The target is the protein Phenylacetic acid degradation b, or possibly one domain of it, from a candidate division KSB1 bacterium.

Target sequence: MATQQIYEVFARKTHEEALVHVGSVNAPNDELAKVYAWTAYDEETWVEMCVVCRREIIPVLNPVEKPIWGN

Starting nanobody (VHH) sequence: DVQLVESGGGLVNPGGSLRLSCAASGRTFSIHAIGWFRQAPGKEREFVVAIKLRRSPDDAVSLEGRFTISRDNAKNTVYLQINSLRPEDTAVYYCASLTVSLDEATGVLVVILYWGQGTLVTVSS

Modelled complex:
Amino acid sequence: MATQQIYEVFARKTHEEALVHVGSVNAPNDELAKVYAWTAYDEETWVEMCVVCRREIIPVLNPVEKPIWGN
Amino acid sequence: DVQLVESGGGLVNPGGSLRLSCAASGRTFSIHAIGWFRQAPGKEREFVVAIKLRRSPDDAVSLEGRFTISRDNAKNTVYLQINSLRPEDTAVYYCASLTVSLDEATGVLVVILYWGQGTLVTVSS
Repeated sequence: MATQQIYEVFARKTHEEALVHVGSVNAPNDELAKVYAWTAYDEETWVEMCVVCRREIIPVLNPVEKPIWGN
Repeated sequence: DVQLVESGGGLVNPGGSLRLSCAASGRTFSIHAIGWFRQAPGKEREFVVAIKLRRSPDDAVSLEGRFTISRDNAKNTVYLQINSLRPEDTAVYYCASLTVSLDEATGVLVVILYWGQGTLVTVSS
């Protein structure tokens, strides 16, 4: 079994809407990620759905990296 | 547990058609989708077609229009129709059940696959 990777799933319900993040799935590769996302995000009828491996997403702003403990 | 038994494989001529069957038994109520995959010699297993079991009307996705999928709920059976067969379609065809689960440690959804034993399709060259 190939190593599992996290894929982020984007979809929209109508052609007039933008793609929005609907959730994530674990999958071992791109082909299965498409199948898994299609299977898992089943509450709506989607007109478009796509996935991106989380490793391919380039962060622009990161969470605060220093822990700041206040009393 | 889910058990899947494929049938219908065999030798066919190019341009022909073949219908594969996948009979499901066991804990079938938890299955979100059933799909077909194939593995040619020396290649990785690849997705062919799937159908959702929990949607009405049936919702399906396929690699190409030559592959169609249908279900007979009374028999707990899913069918793959392969048309316009080519030598490149020679492979072992596997039925798989797909069940969605939550990975509690990460909060990310995972899909659990249960595989059948496979049925060989050979298209003469």

The target's site comprises a helical face (E31, L32, V35, Y36, W38, T39, A40), the following loop (Y41 to T45) and strand residues I6, S24, V25 and N26. Numbering is sequential along each chain, not by an antibody scheme.

Every structure and every gain, loss or tie here is computed, not measured. Each mutant is built on and compared with the baseline, the best design so far. Mutations are always in the binder.

## Mutant 1

Would T106L/V108I change binding?

No, essentially no change is predicted. In CDR3, L106 gives up a faint contact with target N26. V108 lies against target I6, S24, V25 and N26, whereas I108 only grazes N26, so this packing seems dispensable.

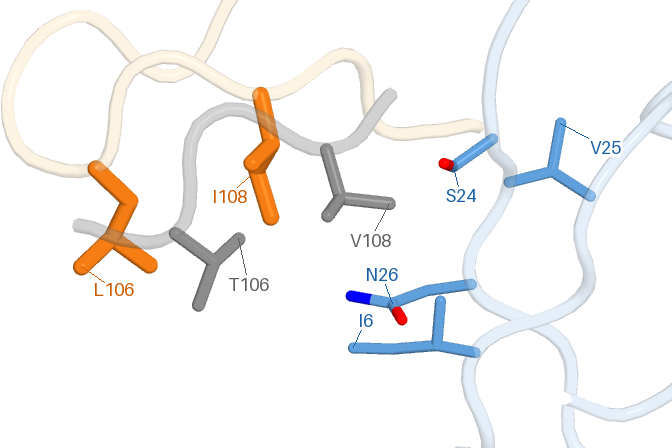
T106L/V108I near target I6 and S24 to N26, with old side chains gray, new ones orange and target residues blue. In every panel, a dashed line is a polar contact in that particular model; the description keeps to bonds found in a majority of the models.

## Mutant 2

Can V108P/L113S be made without losing binding?

No, binding is predicted to drop. P108 moves from the target's strands to A40 and Y41, while small, polar S113 loses leucine's contact with target Y36. Binder V100 also leaves target T39 and A40. Either CDR3 mutation could be responsible.

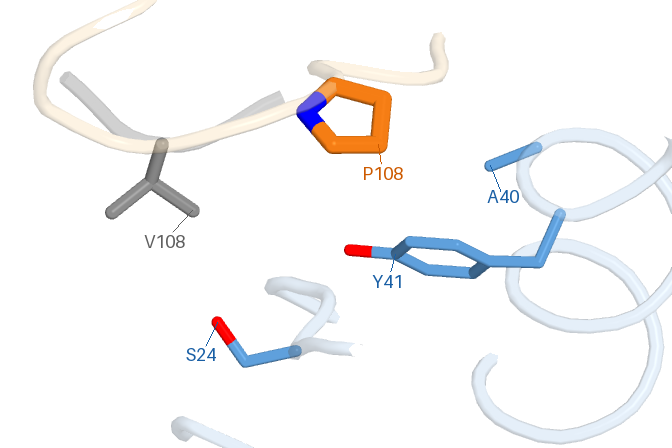
V108P near target S24, A40 and Y41, with the old binder laid onto the new pose.

## Mutant 3

What is the expected outcome of D59E/V111H?

Binding probably weakens. In CDR2, D59 brushes target W38, but the longer E59 brings negative charge near target D42. H111 stays against target Y36 and adds a hydrogen bond to its backbone, yet other CDR3 packing loosens. Repulsion, histidine's bulk or both may be the cause.

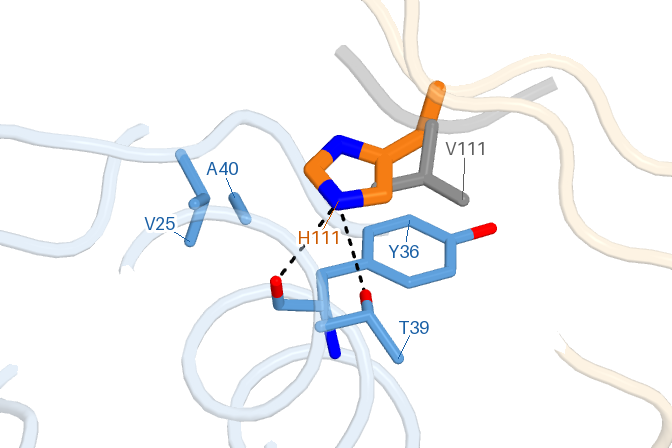
V111H with target V25, Y36, T39 and A40.

## Mutant 4

Does D59F leave binding intact?

Yes, predicted binding is essentially untouched. F59 rests against target W38, a natural partner for an aromatic ring. Lost contacts elsewhere, including binder R55's hydrogen bond to the target D42 backbone, may cancel the benefit.

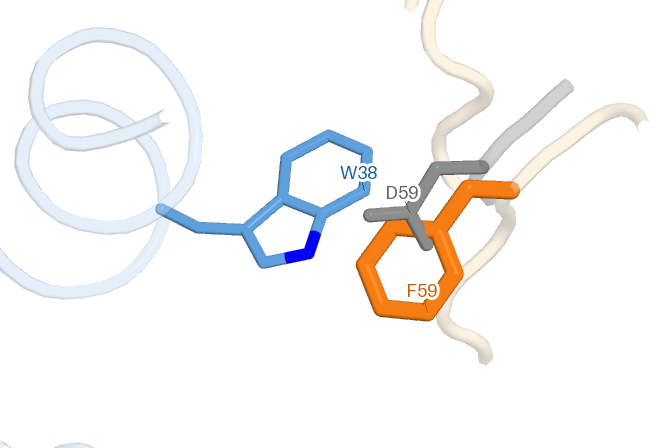
D59F beside target W38.

## Mutant 5

How does K52L/D103T compare with the baseline?

Binding is likely impaired. K52 in CDR2 forms a salt bridge with target D42 and a hydrogen bond to the W38 backbone. Leucine touches W38 and T39 but can supply neither bond. That is a plausible cause, though T103 in CDR3 also loses a light touch on target N26.

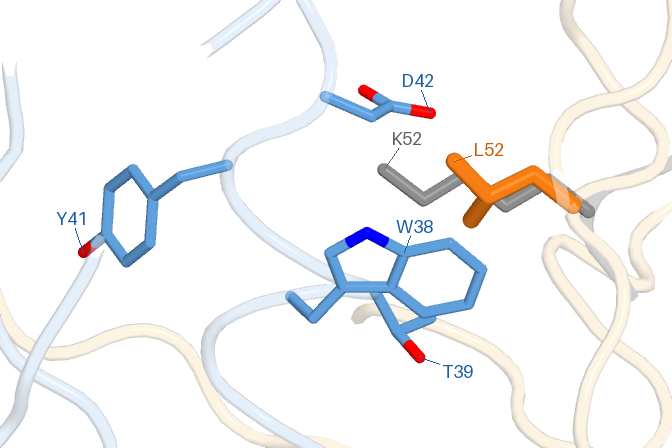
K52L with target W38, T39, Y41 and D42.

## Mutant 6

Does I51V/V100R enhance affinity, reduce it or leave it alone?

The prediction is neutral. Position 51 in CDR2 skims target W38 either way. R100 keeps valine's packing against target T39 and A40, adding a hydrogen bond to the A40 backbone and a salt bridge with E43. Losses at binder R55, L98 and V108 may offset these gains.

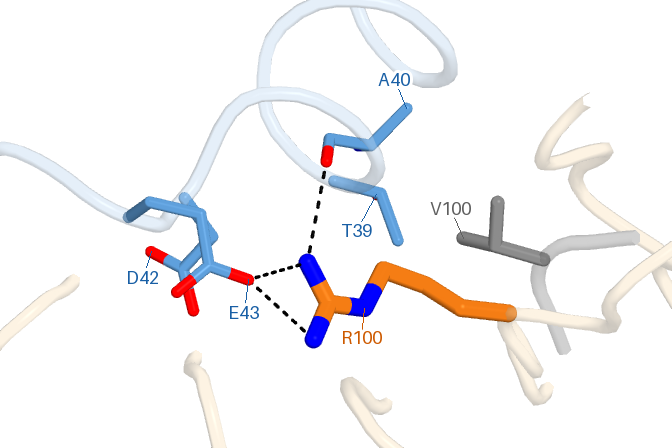
V100R with target T39, A40, D42 and E43.

## Mutant 7

Would V111T change binding?

Yes, the model has it binding more weakly. Threonine matches valine's shape and still touches target Y36, but replaces a methyl with a hydroxyl, which probably suits the aromatic neighbor less well. Binder V110 also loses contact with target N26.

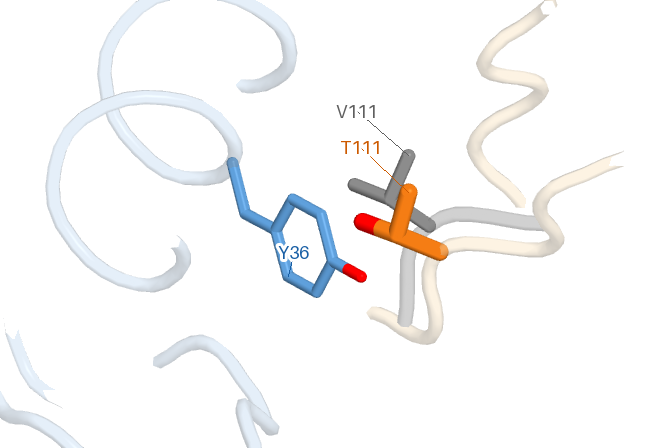
V111T beside target Y36.

## Mutant 8

Can V100S/L113W be made without losing binding?

No, binding likely drops. S100 retains only a trace of valine's contact with target T39 and A40. W113 still meets target Y36, but binder F37 and A50 lose their hold on target L32 and W38. Too little bulk at 100 or too much at 113 could explain it.

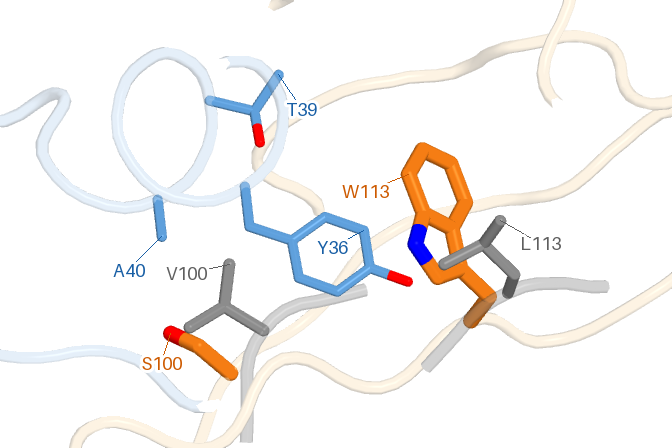
V100S/L113W with target Y36, T39 and A40.

## Mutant 9

What is the expected outcome of D58F?

Binding probably improves, and D58F enters the baseline. Neither residue at this CDR2 position touches the target consistently, and binder R55 and L98 each lose an interaction, so contacts do not explain the gain. Removing negative charge may help against an acidic target, but that is conjecture.

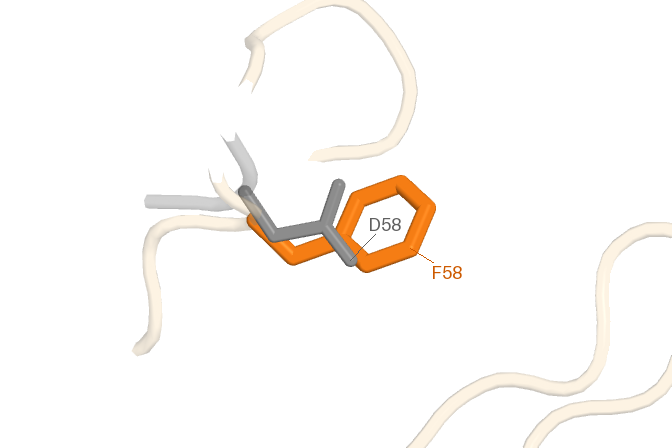
D58F, with no target residue close enough to be drawn.

## Mutant 10

Does V108A leave binding intact?

Yes, it is predicted to be about the same, so the baseline stands. Alanine keeps contact with target S24 but loses V25, while binder L109 gains a backbone hydrogen bond with S24 and contact with A40. Side-chain size at 108 seems to matter little.

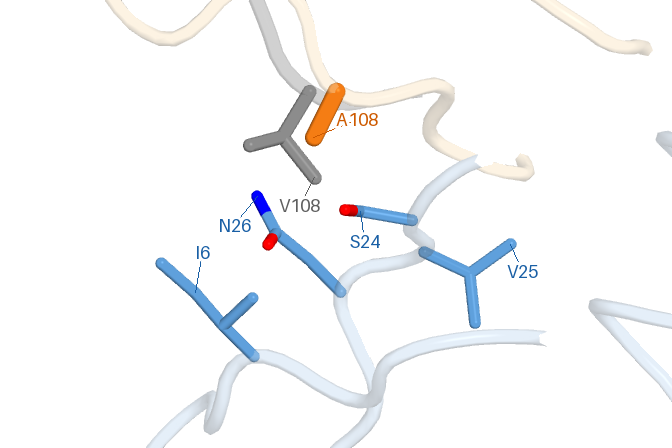
V108A with target I6 and S24 to N26.

## Mutant 11

How does V108A/L109R compare with the baseline?

Binding is likely improved, and both mutations are kept. A108 touches target S24 and V25, as valine does. R109 preserves leucine's backbone pairing with target N26 and contact with Y41. It adds backbone pairing with S24, packing and a hydrogen bond at A40, and a salt bridge with E43.

Since V108A alone is neutral, the gain points to arginine, whose long stem can lie along Y41 while its charged tip reaches E43.

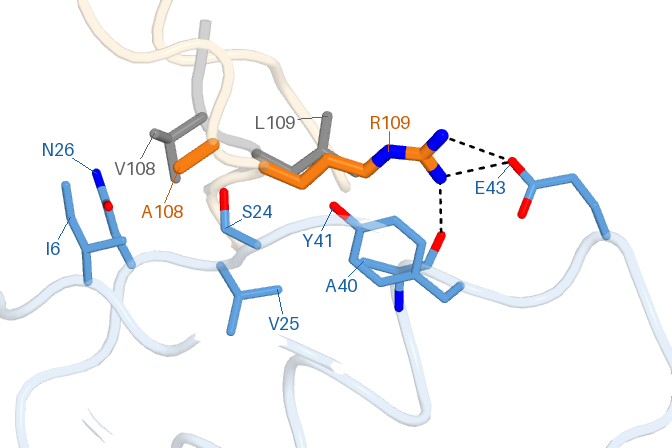
V108A/L109R with target S24 to N26, A40, Y41 and E43.

## Mutant 12

Does R109G enhance affinity, reduce it or leave it alone?

It is predicted to reduce affinity. Glycine's backbone bonds with target S24 and Y41, but the E43 salt bridge, the N26 pairing and the packing against A40 and Y41 vanish. This supports a real role for the arginine side chain.

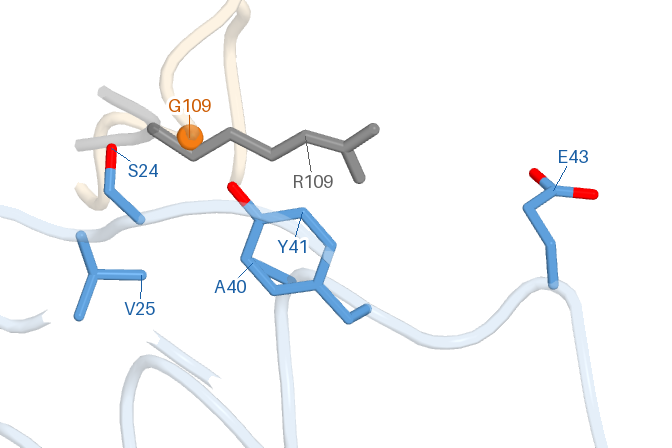
R109G with target S24, V25, A40, Y41 and E43.

## Mutant 13

Would I51P/V111L change binding?

Yes, it is predicted to be far weaker. The model cannot place this binder reliably, so its contacts are unknown. Proline may distort the start of CDR2, or leucine may fit poorly where valine meets target Y36.

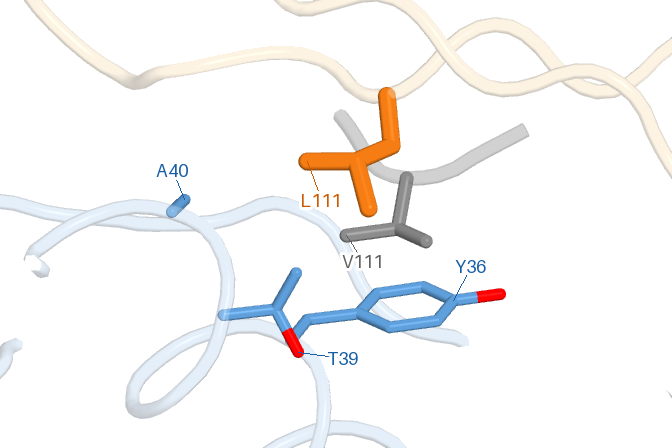
V111L with target Y36, T39 and A40.

## Mutant 14

Can R55L be made without losing binding?

No, a drop is expected. In CDR2, R55 forms a salt bridge with target D42 and a hydrogen bond to T45. Leucine merely touches D42, and binder K52 loses its own bridge there too. The acid is probably left short of polar partners.

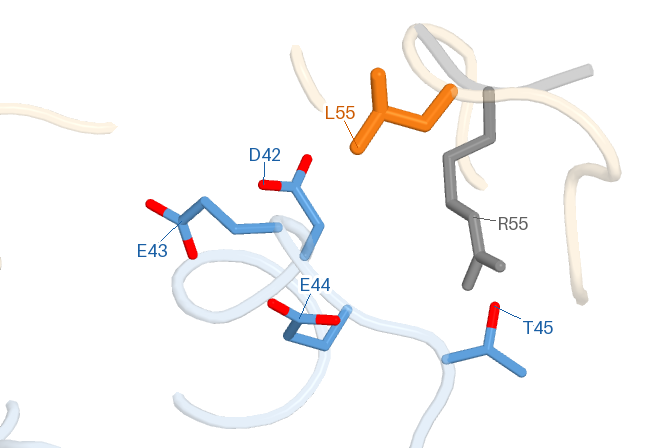
R55L with target D42 to T45.

## Mutant 15

What is the expected outcome of K52N/L98M?

Binding probably improves, and both mutations join the baseline. N52 stays against target W38 and hydrogen-bonds to D42, although the salt bridges from binder positions 52 and 55 disappear. In CDR3, flexible M98 extends leucine's contact with target T39 to V35. Neither mutation is tested alone, but position 52 apparently need not be charged.

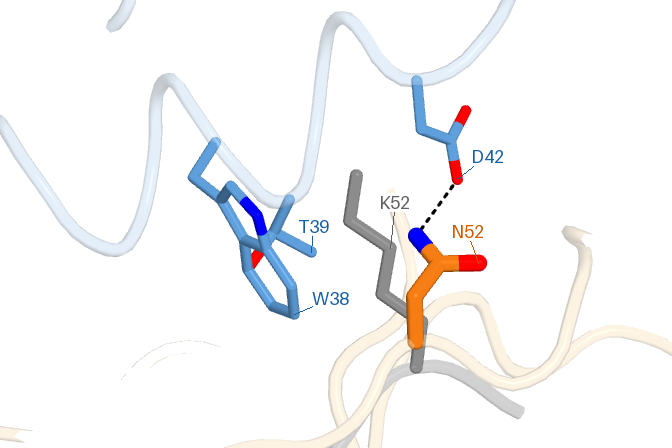
K52N with target W38, T39 and D42.

## Mutant 16

Does R55G/P57T leave binding intact?

Yes, the prediction is about level, and the baseline stays. G55 loses arginine's contacts with target D42 and the E44 backbone, while T57 in CDR2 lightly meets target W38, which proline does not. Binder R54 gains a hydrogen bond to the D42 backbone and F58 reaches target K34 and V35, perhaps compensating.

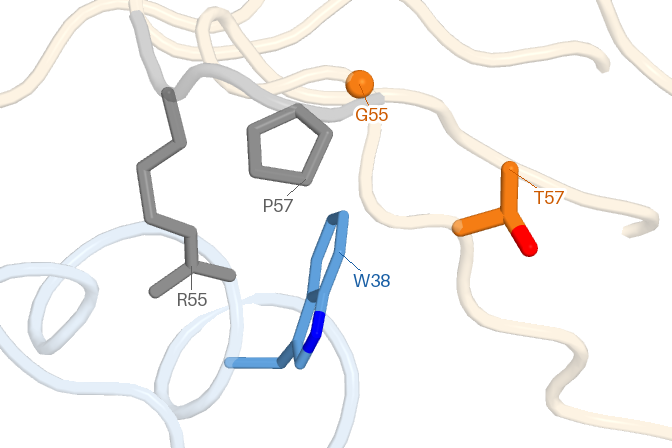
R55G/P57T near target W38, with the old binder laid onto the new pose.

## What the target wants

The best design is mutant 15, carrying K52N/D58F/L98M/V108A/L109R. It is predicted to bind far better than the start, with a confidently modelled interface.

Final sequence: DVQLVESGGGLVNPGGSLRLSCAASGRTFSIHAIGWFRQAPGKEREFVVAINLRRSPFDAVSLEGRFTISRDNAKNTVYLQINSLRPEDTAVYYCASMTVSLDEATGARVVILYWGQGTLVTVSS

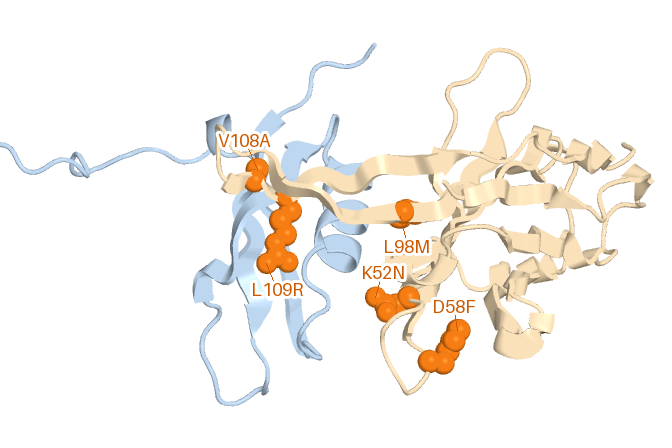
The final complex, with the target pale blue, the binder pale orange and side chains that differ from the start as orange spheres.

Along the target's helix, the predictions favor nonpolar cover. Binder F37 and F47 meet L32 and V35, A50 and V61 meet W38, M98 and V100 cover V35, T39 and A40 between them, and V111 and L113 meet Y36. Valine is the safest choice at 111, and arginine is tolerated at 100.

At the target's acidic loop, they favor hydrogen-bond donors and positive charge. Binder H32, N52, R54 and R55 surround D42, while R109 reaches E43 and pairs its backbone with S24 and N26. Position 108 can be small, and phenylalanine is preferred to aspartate at 58 for unclear reasons.

The predictions argue against threonine at 111, glycine at 109 and leucine at 55. Evidence from paired mutations also cautions, less firmly, against leucine at 52, glutamate at 59, serine at 100, proline at 51 or 108, and replacing L113. Extra contacts alone do not ensure better predicted binding, since others often give way.